The target is an HTH tetR-type domain-containing protein from the Terrabacteria group.

Target sequence: MVRAKITDIERESSAEKVEQILQGAMQEFLAHGFAGTSMDRVAATAGVSKATVYSHFTDKEGLFKALIERLARKKFHSIFGNEPLEGEPSQVLRQVGSKALEQMREDQEHCAFMRVLIGESARFPELAKVCVRAMMKPVFETMSKYLASHPELKIADPEAVARIIVGSLVHFHITQDVLHGKDIISMEGDRILDTMIDLIMKSAR

Starting nanobody, numbered sequentially along the chain: QVQLQESGGGLVQAGGSLRLSCAASGSTVSKHTMTWYRQAPGKQREWVATMFRTGSTYYASSVEGRFTLSRDNAKNTVYLQMNSLKPEDTAVYYCNLFKGVNAYWGQGTQVTVSS

Structure prediction before any mutation:
Amino acid sequence: MVRAKITDIERESSAEKVEQILQGAMQEFLAHGFAGTSMDRVAATAGVSKATVYSHFTDKEGLFKALIERLARKKFHSIFGNEPLEGEPSQVLRQVGSKALEQMREDQEHCAFMRVLIGESARFPELAKVCVRAMMKPVFETMSKYLASHPELKIADPEAVARIIVGSLVHFHITQDVLHGKDIISMEGDRILDTMIDLIMKSAR
Amino acid sequence: QVQLQESGGGLVQAGGSLRLSCAASGSTVSKHTMTWYRQAPGKQREWVATMFRTGSTYYASSVEGRFTLSRDNAKNTVYLQMNSLKPEDTAVYYCNLFKGVNAYWGQGTQVTVSS
Repeated sequence: MVRAKITDIERESSAEKVEQILQGAMQEFLAHGFAGTSMDRVAATAGVSKATVYSHFTDKEGLFKALIERLARKKFHSIFGNEPLEGEPSQVLRQVGSKALEQMREDQEHCAFMRVLIGESARFPELAKVCVRAMMKPVFETMSKYLASHPELKIADPEAVARIIVGSLVHFHITQDVLHGKDIISMEGDRILDTMIDLIMKSAR
Repeated sequence: QVQLQESGGGLVQAGGSLRLSCAASGSTVSKHTMTWYRQAPGKQREWVATMFRTGSTYYASSVEGRFTLSRDNAKNTVYLQMNSLKPEDTAVYYCNLFKGVNAYWGQGTQVTVSS
């Protein structure tokens, strides 16, 4: 039994090792922040050797860059899928917005990650910039491109409108979920989403 | 649970009119976005019209000017008034209510427009 389990572990793919390390890095980041995380502690939490961690990541900054980029790809796919946005704007915005609100609300790890990242952003501005490049920029570009492809919306500045859409939903999430505001200023996600879409559609008339 | 029941379909000559109804139970139509879709045989379901909770309405270009949405909150019902009907409007018409990521659909009502 011991020999067979060791052999199975040794046959794990490089991709599986990277994922294992990144999961350990996430746990350490949420528990101790960026400053309090070390490569040694990540190795211990991930259940891998220090040599294994260093074989994949040069240093803590590189590890966290990879972690943020992995999280960004997963969240992007969860919201947008693998296909280009197609269809009537009120329906597409409804579907994407509902999925974004669900993913932000249901993902407790995301809430914890956002809380730690924002809180440390002044001390570690380069880490925060990785988040902007990896998580926010692709979302804004995807939304801006979609809005620009629909001239019937009569949007003069698709990039700015994309930021308004994303910003209103993210702020709603921060207020309700990250700052625990649900039972203080209660509002259903459908209400803010539908109202925002209606405002966009009205502006085209 | 949310249940939607469409009615008012039927056979009509080109140029004629029909009024479809979508009665809801288990949810309040004025608190949700209500949408009509249609599906012709062998074709994908296509968007027809949307009414937001504010009462604002939006229509597909193929039906704009001919179709009108309204609602009666006391009856918890949304209506699709279809005027100047064309053979191309022949389809099963479905109403839809979105609640979060979940979509609730009625059974559909058949509209047939003869030339």

All structures, and all verdicts on whether binding rose, fell or held, were computed rather than measured.

The first variant changed the binder's threonine 50 to asparagine, phenylalanine 52 to isoleucine and serine 56 to glutamate, all in CDR2. Predicted affinity fell sharply, and the starting design remained the baseline. Thr50 had hydrogen-bonded to target Gln91 and Ser56 to target Asp198, while Phe52 lay against target Ile197, Asp198 and Met201. The variant could not be placed reliably. Losing the ring or bringing a negative charge near Asp198 could each have been responsible.

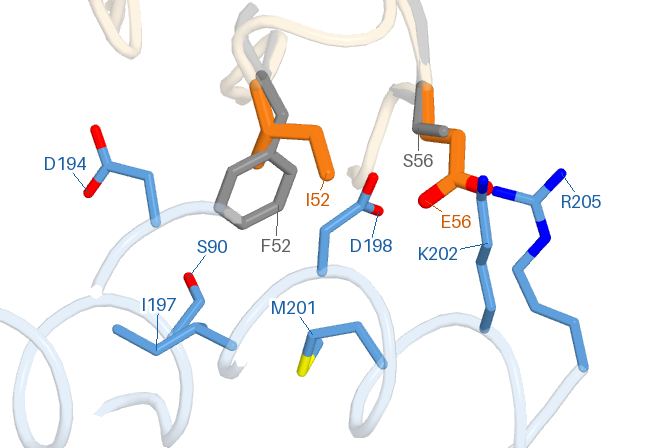
Phenylalanine 52 to isoleucine and serine 56 to glutamate, overlaid on the earlier pose near target Ile197, Asp198 and Met201, with old side chains gray, new ones orange and target residues blue. These views use one predicted model apiece and draw its polar contacts as dashes; a bond that most other predictions lack is treated as absent in the text.

Changing threonine 35 to tyrosine in CDR1 was predicted to improve binding greatly, and this became the baseline. Threonine had only grazed target Gln91, whereas tyrosine rested against target Ser90 and Gln91 and hydrogen-bonded to the Ser90 backbone. The binder's Thr50 also gained a bond to Ser90, though its Ser56 lost the one to target Asp198. The ring probably filled space that threonine could not span.

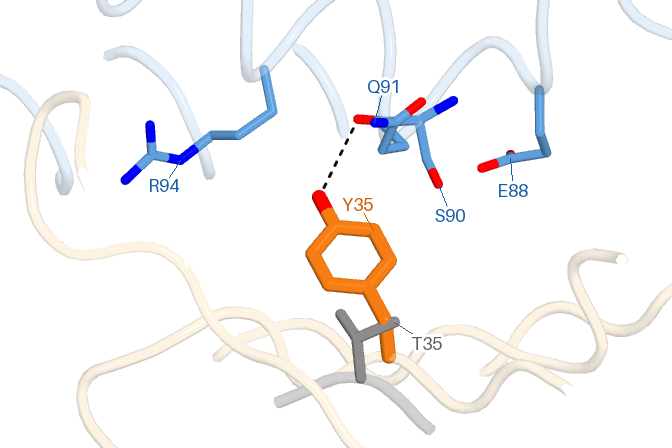
Threonine 35 to tyrosine, beside target Ser90 and Gln91.

With glycine 100 changed to aspartate in CDR3, the nanobody was predicted to bind much worse, so glycine stayed. Its backbone had hydrogen-bonded to target Arg94, Ser98 and Asp190. Aspartate kept only a faint contact with Asp190, and the binder's Tyr35 came away from target Ser90. A side chain may have prevented the loop's close approach, especially one sharing the charge of Asp190.

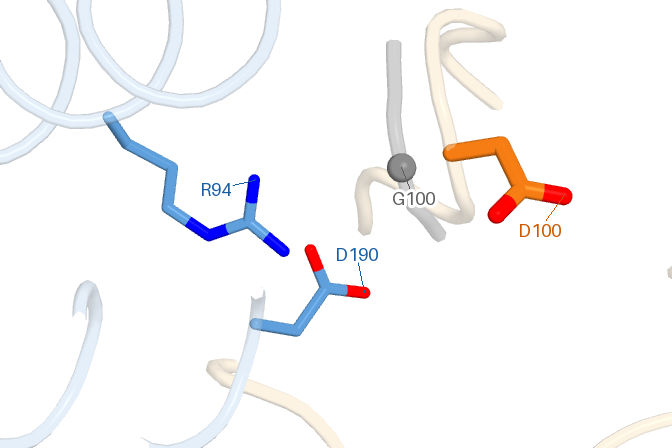
Glycine 100 to aspartate, with target Arg94 and Asp190.

The next variant combined threonine 57 to alanine in CDR2 with phenylalanine 98 to tyrosine and asparagine 102 to aspartate in CDR3. Predicted affinity rose, and all three were carried forward. Tyr98 kept phenylalanine's backbone bond to target Arg94 and added hydrogen bonds to target Gln91 and Gln95. Ala57 made a backbone bond to target Arg205, where threonine had lacked a stable contact in the baseline. Neither residue at binder position 102 engaged the target consistently. The gain could not be assigned to any one substitution.

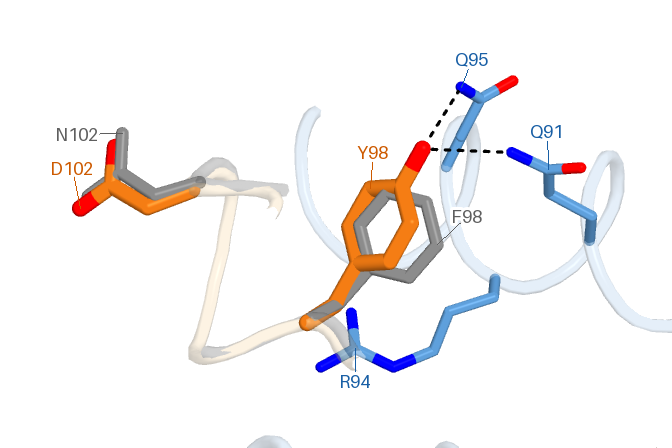
Phenylalanine 98 to tyrosine and asparagine 102 to aspartate, with target Gln91, Arg94 and Gln95.

Changing valine 101 to tyrosine in CDR3 was expected to hurt considerably and was not kept. Valine had sat against target Ser98, Lys99 and Glu102; tyrosine exchanged Lys99 for Leu101. The binder's Arg53 gained a bond to the target's Arg191 backbone, but its Tyr98 lost its hold on target Gln95 and its backbone bond to target Arg94. The larger ring seemed to have displaced the neighboring stretch of loop.

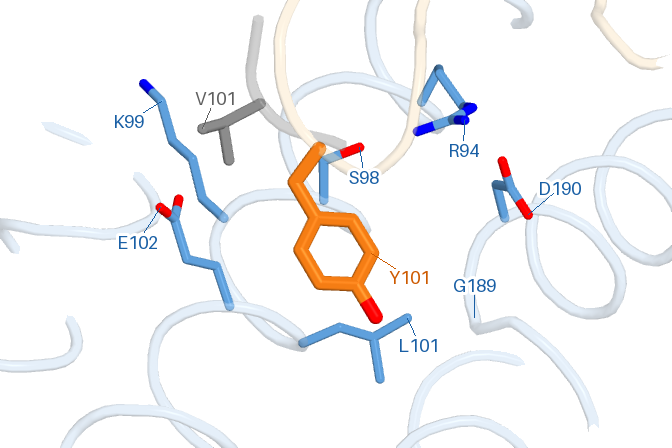
Valine 101 to tyrosine, near target Ser98, Lys99, Leu101 and Glu102.

Tyrosine 35 to valine, threonine 50 to asparagine and tyrosine 58 to phenylalanine were together predicted to impair binding severely, leaving the baseline unchanged. Val35 lost tyrosine's contacts with target Ser90 and Gln91, although Asn50 still hydrogen-bonded to Ser90. In CDR2, Phe58 touched only target Met201, whereas tyrosine had also reached Asp198, Lys202 and Arg205. Given the earlier gain at position 35, removing that ring was a likely contributor.

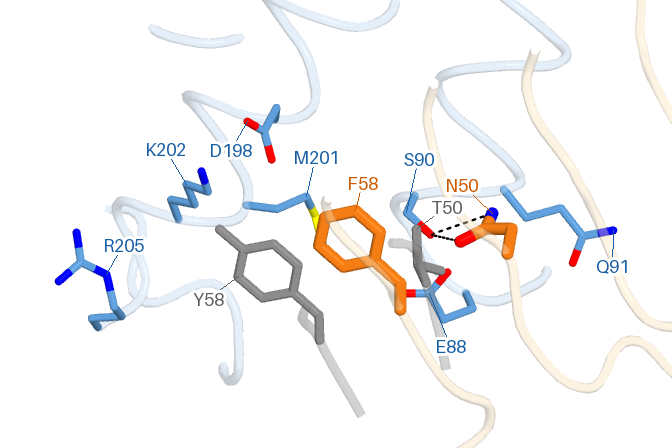
Tyrosine 58 to phenylalanine and threonine 50 to asparagine, with target Ser90, Asp198, Met201 and Lys202.

When threonine 50 was changed to serine, predicted affinity fell, and threonine was retained. It had both hydrogen-bonded to and nestled against target Ser90, which serine scarcely reached. The binder's Phe52 also traded target Met201 for Asp194. Both side chains carry a hydroxyl, so threonine's methyl group probably supplied packing or kept that hydroxyl oriented.

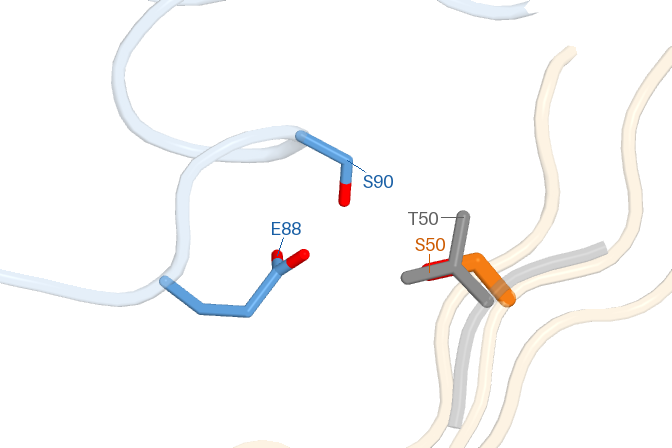
Threonine 50 to serine, near target Glu88 and Ser90.

Changing alanine 103 to leucine in CDR3 was predicted to improve binding, and it joined the baseline. Alanine had made no lasting contact, and leucine merely brushed target Gln91. Nearby, the binder's Asn96 gained a hydrogen bond to Gln91 and its Tyr98 settled against that residue, while losing a bond to target Gln95. Binder Val101 left target Lys99. The benefit may have been indirect, through the way the loop sat.

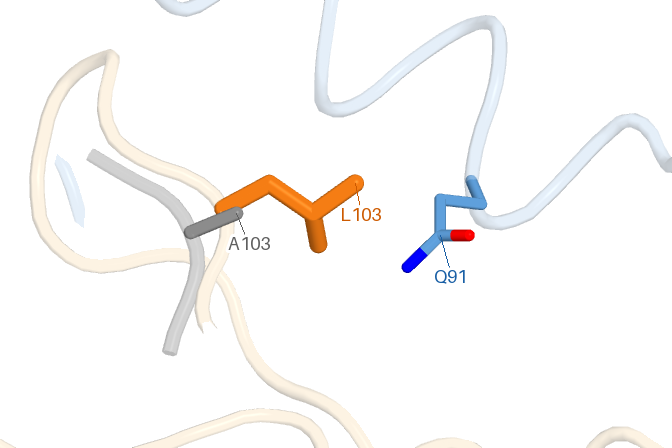
Alanine 103 to leucine, beside target Gln91.

A variant returning tyrosine 35 to threonine was predicted to bind far worse and was dropped. Threonine touched and hydrogen-bonded to target Gln91 but did not reach target Ser90. The binder's Asn96 and Tyr98 lost their Gln91 contacts, and Tyr98 its backbone bond to target Arg94. This suggested that the ring at position 35 also helped seat CDR3.

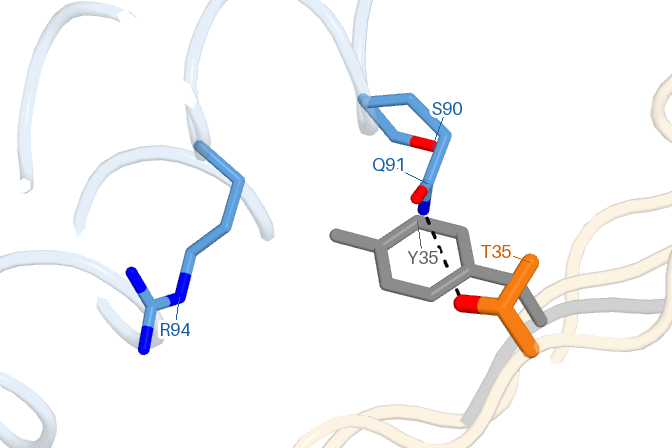
Tyrosine 35 to threonine, with target Ser90, Gln91 and Arg94.

Phenylalanine 52 to valine, arginine 53 to glutamine and tyrosine 58 to aspartate came next, all in CDR2. Predicted affinity fell steeply, and none was kept. No dependable pose emerged. Glutamine removed a positive charge that had lain close to target Arg191, but any relief was perhaps outweighed by losing both rings around target Met201 and placing aspartate near target Asp198.

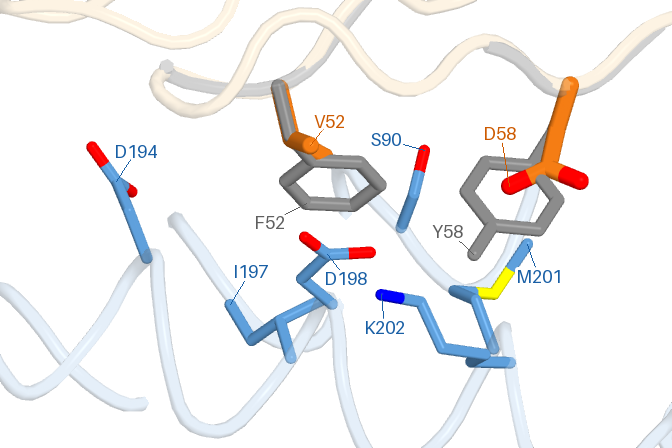
Tyrosine 58 to aspartate and phenylalanine 52 to valine, overlaid on the earlier pose near target Ile197, Asp198, Met201 and Lys202.

The combination of tyrosine 35 to arginine, phenylalanine 52 to valine and valine 101 to alanine was expected to hurt badly, and the baseline stood. The original residues had covered the target at Ser90 and Gln91, at Ile197, Asp198 and Met201, and at Ser98 and Glu102, respectively. With all three patches altered, the modelled complex was too uncertain to show which mattered most.

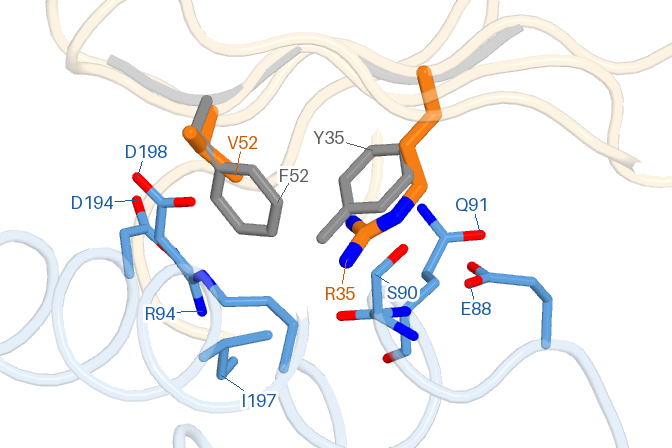
Phenylalanine 52 to valine and tyrosine 35 to arginine, overlaid on the earlier pose near target Ser90, Gln91, Ile197 and Asp198.

Changing arginine 53 to glycine, serine 56 to leucine and leucine 103 to glycine was predicted to impair binding heavily, so the variant was set aside. Arg53 had leaned on target Arg191 despite their shared charge, while Ser56 and Leu103 had touched the target only lightly. The variant's pose was unresolved, and those contacts explained little. The glycines may have loosened CDR2 and CDR3.

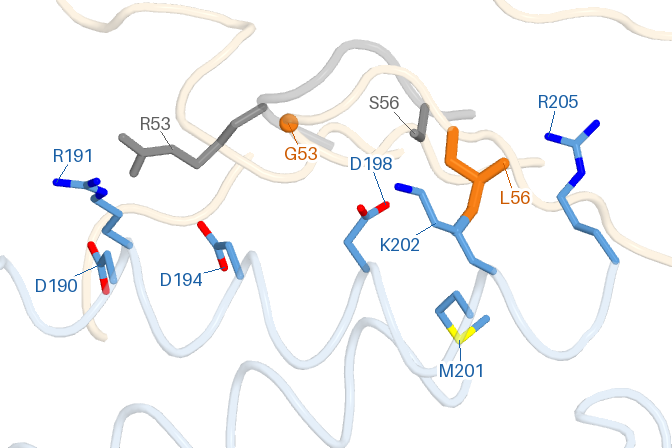
Serine 56 to leucine and arginine 53 to glycine, with target Arg191, Asp198 and Lys202.

With phenylalanine 52 changed to threonine alone, predicted affinity fell a long way, and phenylalanine stayed. Again there was no trustworthy pose. A small polar side chain presumably could not cover the nonpolar surface of target Ile197 and Met201. Losing this ring might therefore have been enough to account for the earlier combinations containing isoleucine or valine here.

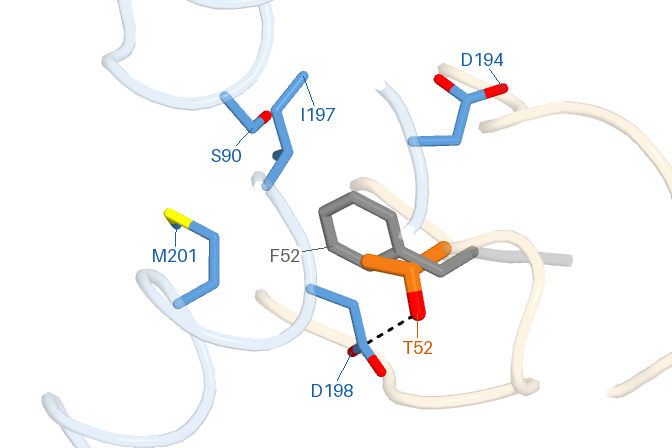
Phenylalanine 52 to threonine, near target Ile197, Asp198 and Met201.

Reverting tyrosine 98 to phenylalanine left predicted affinity about the same, and the baseline kept tyrosine. Both rings lay along target Gln91, Arg94 and Gln95, although phenylalanine lacked the backbone bond to Arg94. Tyrosine's bonds to the glutamines had already disappeared from this baseline, so its hydroxyl appeared dispensable.

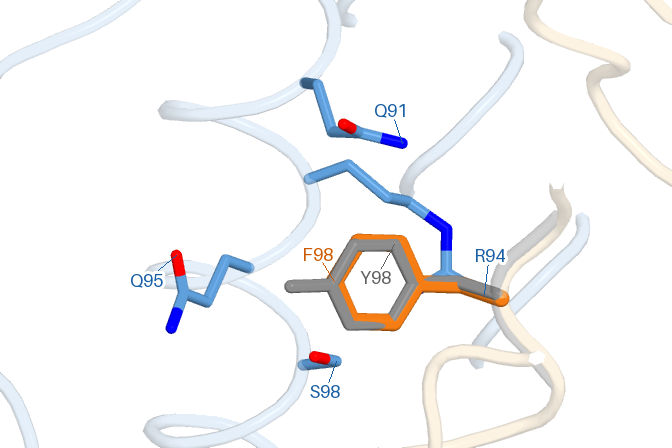
Tyrosine 98 to phenylalanine, against target Gln91, Arg94 and Gln95.

Changing tyrosine 58 to phenylalanine by itself was predicted to preserve binding and was not adopted. Hydrogen bonds to target Asp198 and the Lys202 backbone disappeared, but the ring stayed on target Met201 and Lys202 and reached Arg205. The binder's Ser56 gained a bond to Lys202, perhaps compensating. The earlier loss involving Phe58 thus more likely arose from the accompanying Val35 or Asn50.

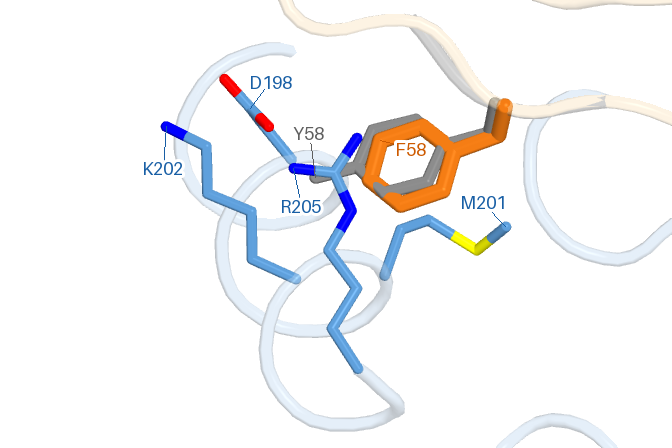
Tyrosine 58 to phenylalanine, with target Asp198, Met201, Lys202 and Arg205.

The variant changing phenylalanine 52 to tyrosine was predicted to bind much worse and was discarded. Tyrosine kept target Ile197 and Asp198 but left Met201, and it hydrogen-bonded to target Ser90. The binder's Tyr35 and Thr50 both lost their bonds to that serine, while framework Tyr37 gained contacts with target Gly87 and Glu88. The added hydroxyl apparently competed for Ser90 and shifted the interface.

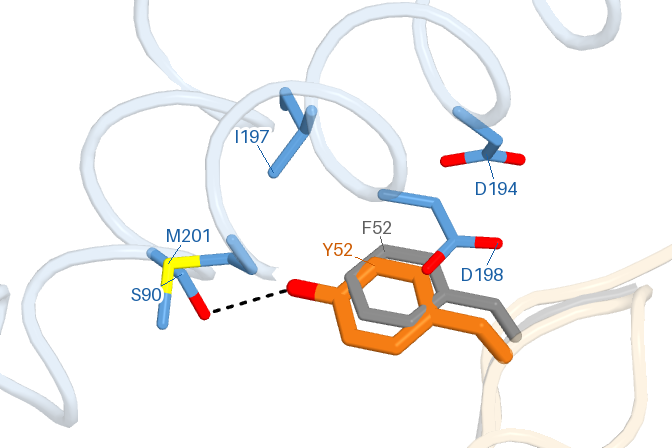
Phenylalanine 52 to tyrosine, with target Ser90, Ile197, Asp198 and Met201.

Phenylalanine 52 to tryptophan, serine 56 to glycine and tyrosine 98 to phenylalanine were then combined. Predicted affinity fell markedly, and the baseline held. Trp52 left target Ile197 and reached Lys202, Gly56 lost serine's slight contacts, and Phe98 kept its packing. Despite new bonds elsewhere in CDR2, the binder's Tyr35 and Thr50 again lost theirs to target Ser90. Since Phe98 alone had been neutral, tryptophan's bulk was the likeliest cause, though Gly56 could not be excluded.

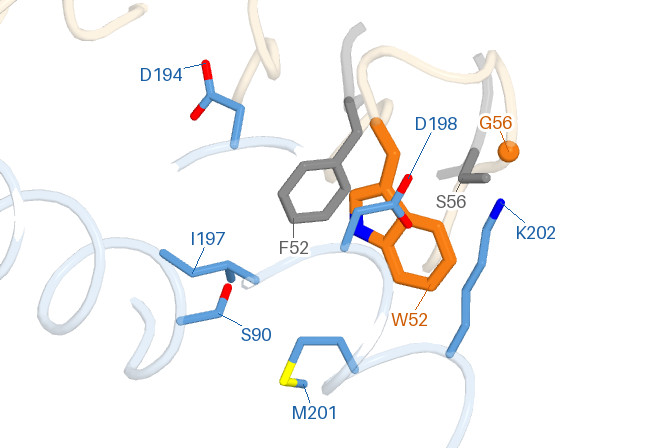
Phenylalanine 52 to tryptophan and serine 56 to glycine, near target Ile197, Asp198, Met201 and Lys202.

Changing tyrosine 35 to tryptophan made little difference to predicted affinity, and tyrosine remained. Tryptophan likewise covered target Ser90 and Gln91 and hydrogen-bonded to Ser90. It also reached target Arg94, although the binder's Tyr98 lost its backbone bond there. This position seemed to accept either large ring with a hydrogen-bond donor.

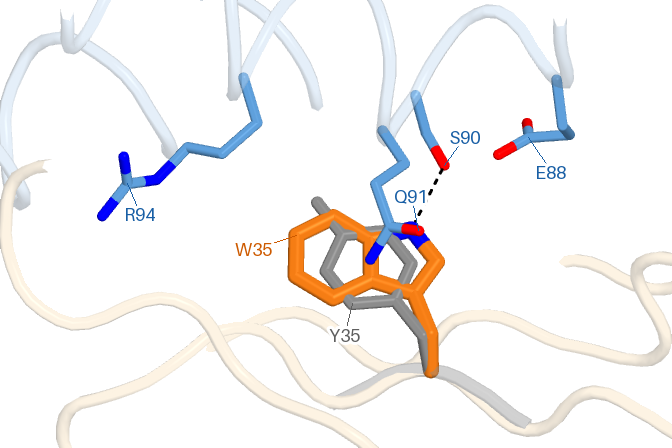
Tyrosine 35 to tryptophan, with target Ser90, Gln91 and Arg94.

The best design overall carried threonine 35 to tyrosine, threonine 57 to alanine, phenylalanine 98 to tyrosine, asparagine 102 to aspartate and alanine 103 to leucine. It was predicted to bind far better than the starting nanobody, with a confidently modelled interface.

Final sequence: QVQLQESGGGLVQAGGSLRLSCAASGSTVSKHTMYWYRQAPGKQREWVATMFRTGSAYYASSVEGRFTLSRDNAKNTVYLQMNSLKPEDTAVYYCNLYKGVDLYWGQGTQVTVSS

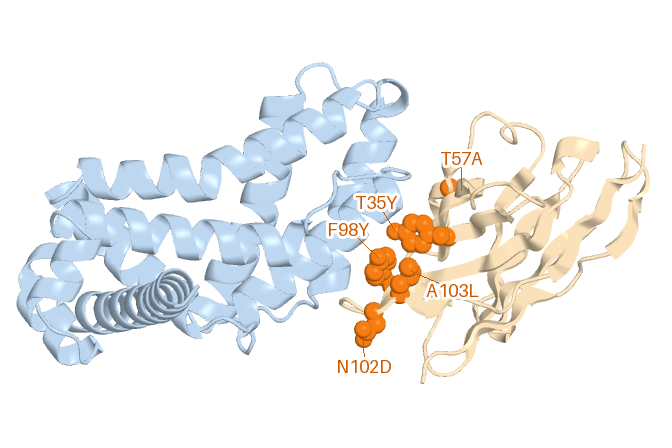
The whole final complex, with the target pale blue, the binder pale orange and side chains that differ from the start as orange spheres.

The predictions favored a binder that covered target Ser90 and Gln91 with tyrosine or tryptophan at position 35, supported by threonine at 50. Against target Ile197, Asp198 and Met201, they favored phenylalanine at 52. Binder positions 58, on target Met201 and Lys202, and 98, along target Gln91, Arg94 and Gln95, accepted either tyrosine or phenylalanine. In CDR3, glycine at 100 let the backbone meet target Arg94, Ser98 and Asp190, compact valine at 101 suited target Ser98 and Glu102, and leucine was preferred to alanine at 103. The binder's Thr33, Tyr37, Trp47 and Thr54 hydrogen-bonded to target Asp194, Gln91, Glu88 and Asp198, respectively, but were never varied.

The predictions argued against a small side chain at binder position 35, serine at 50, aspartate at 100, tyrosine at 101 and every replacement tried at 52. Above all, they favored rings that fitted their patches while leaving the hydrogen bonds to target Ser90 intact.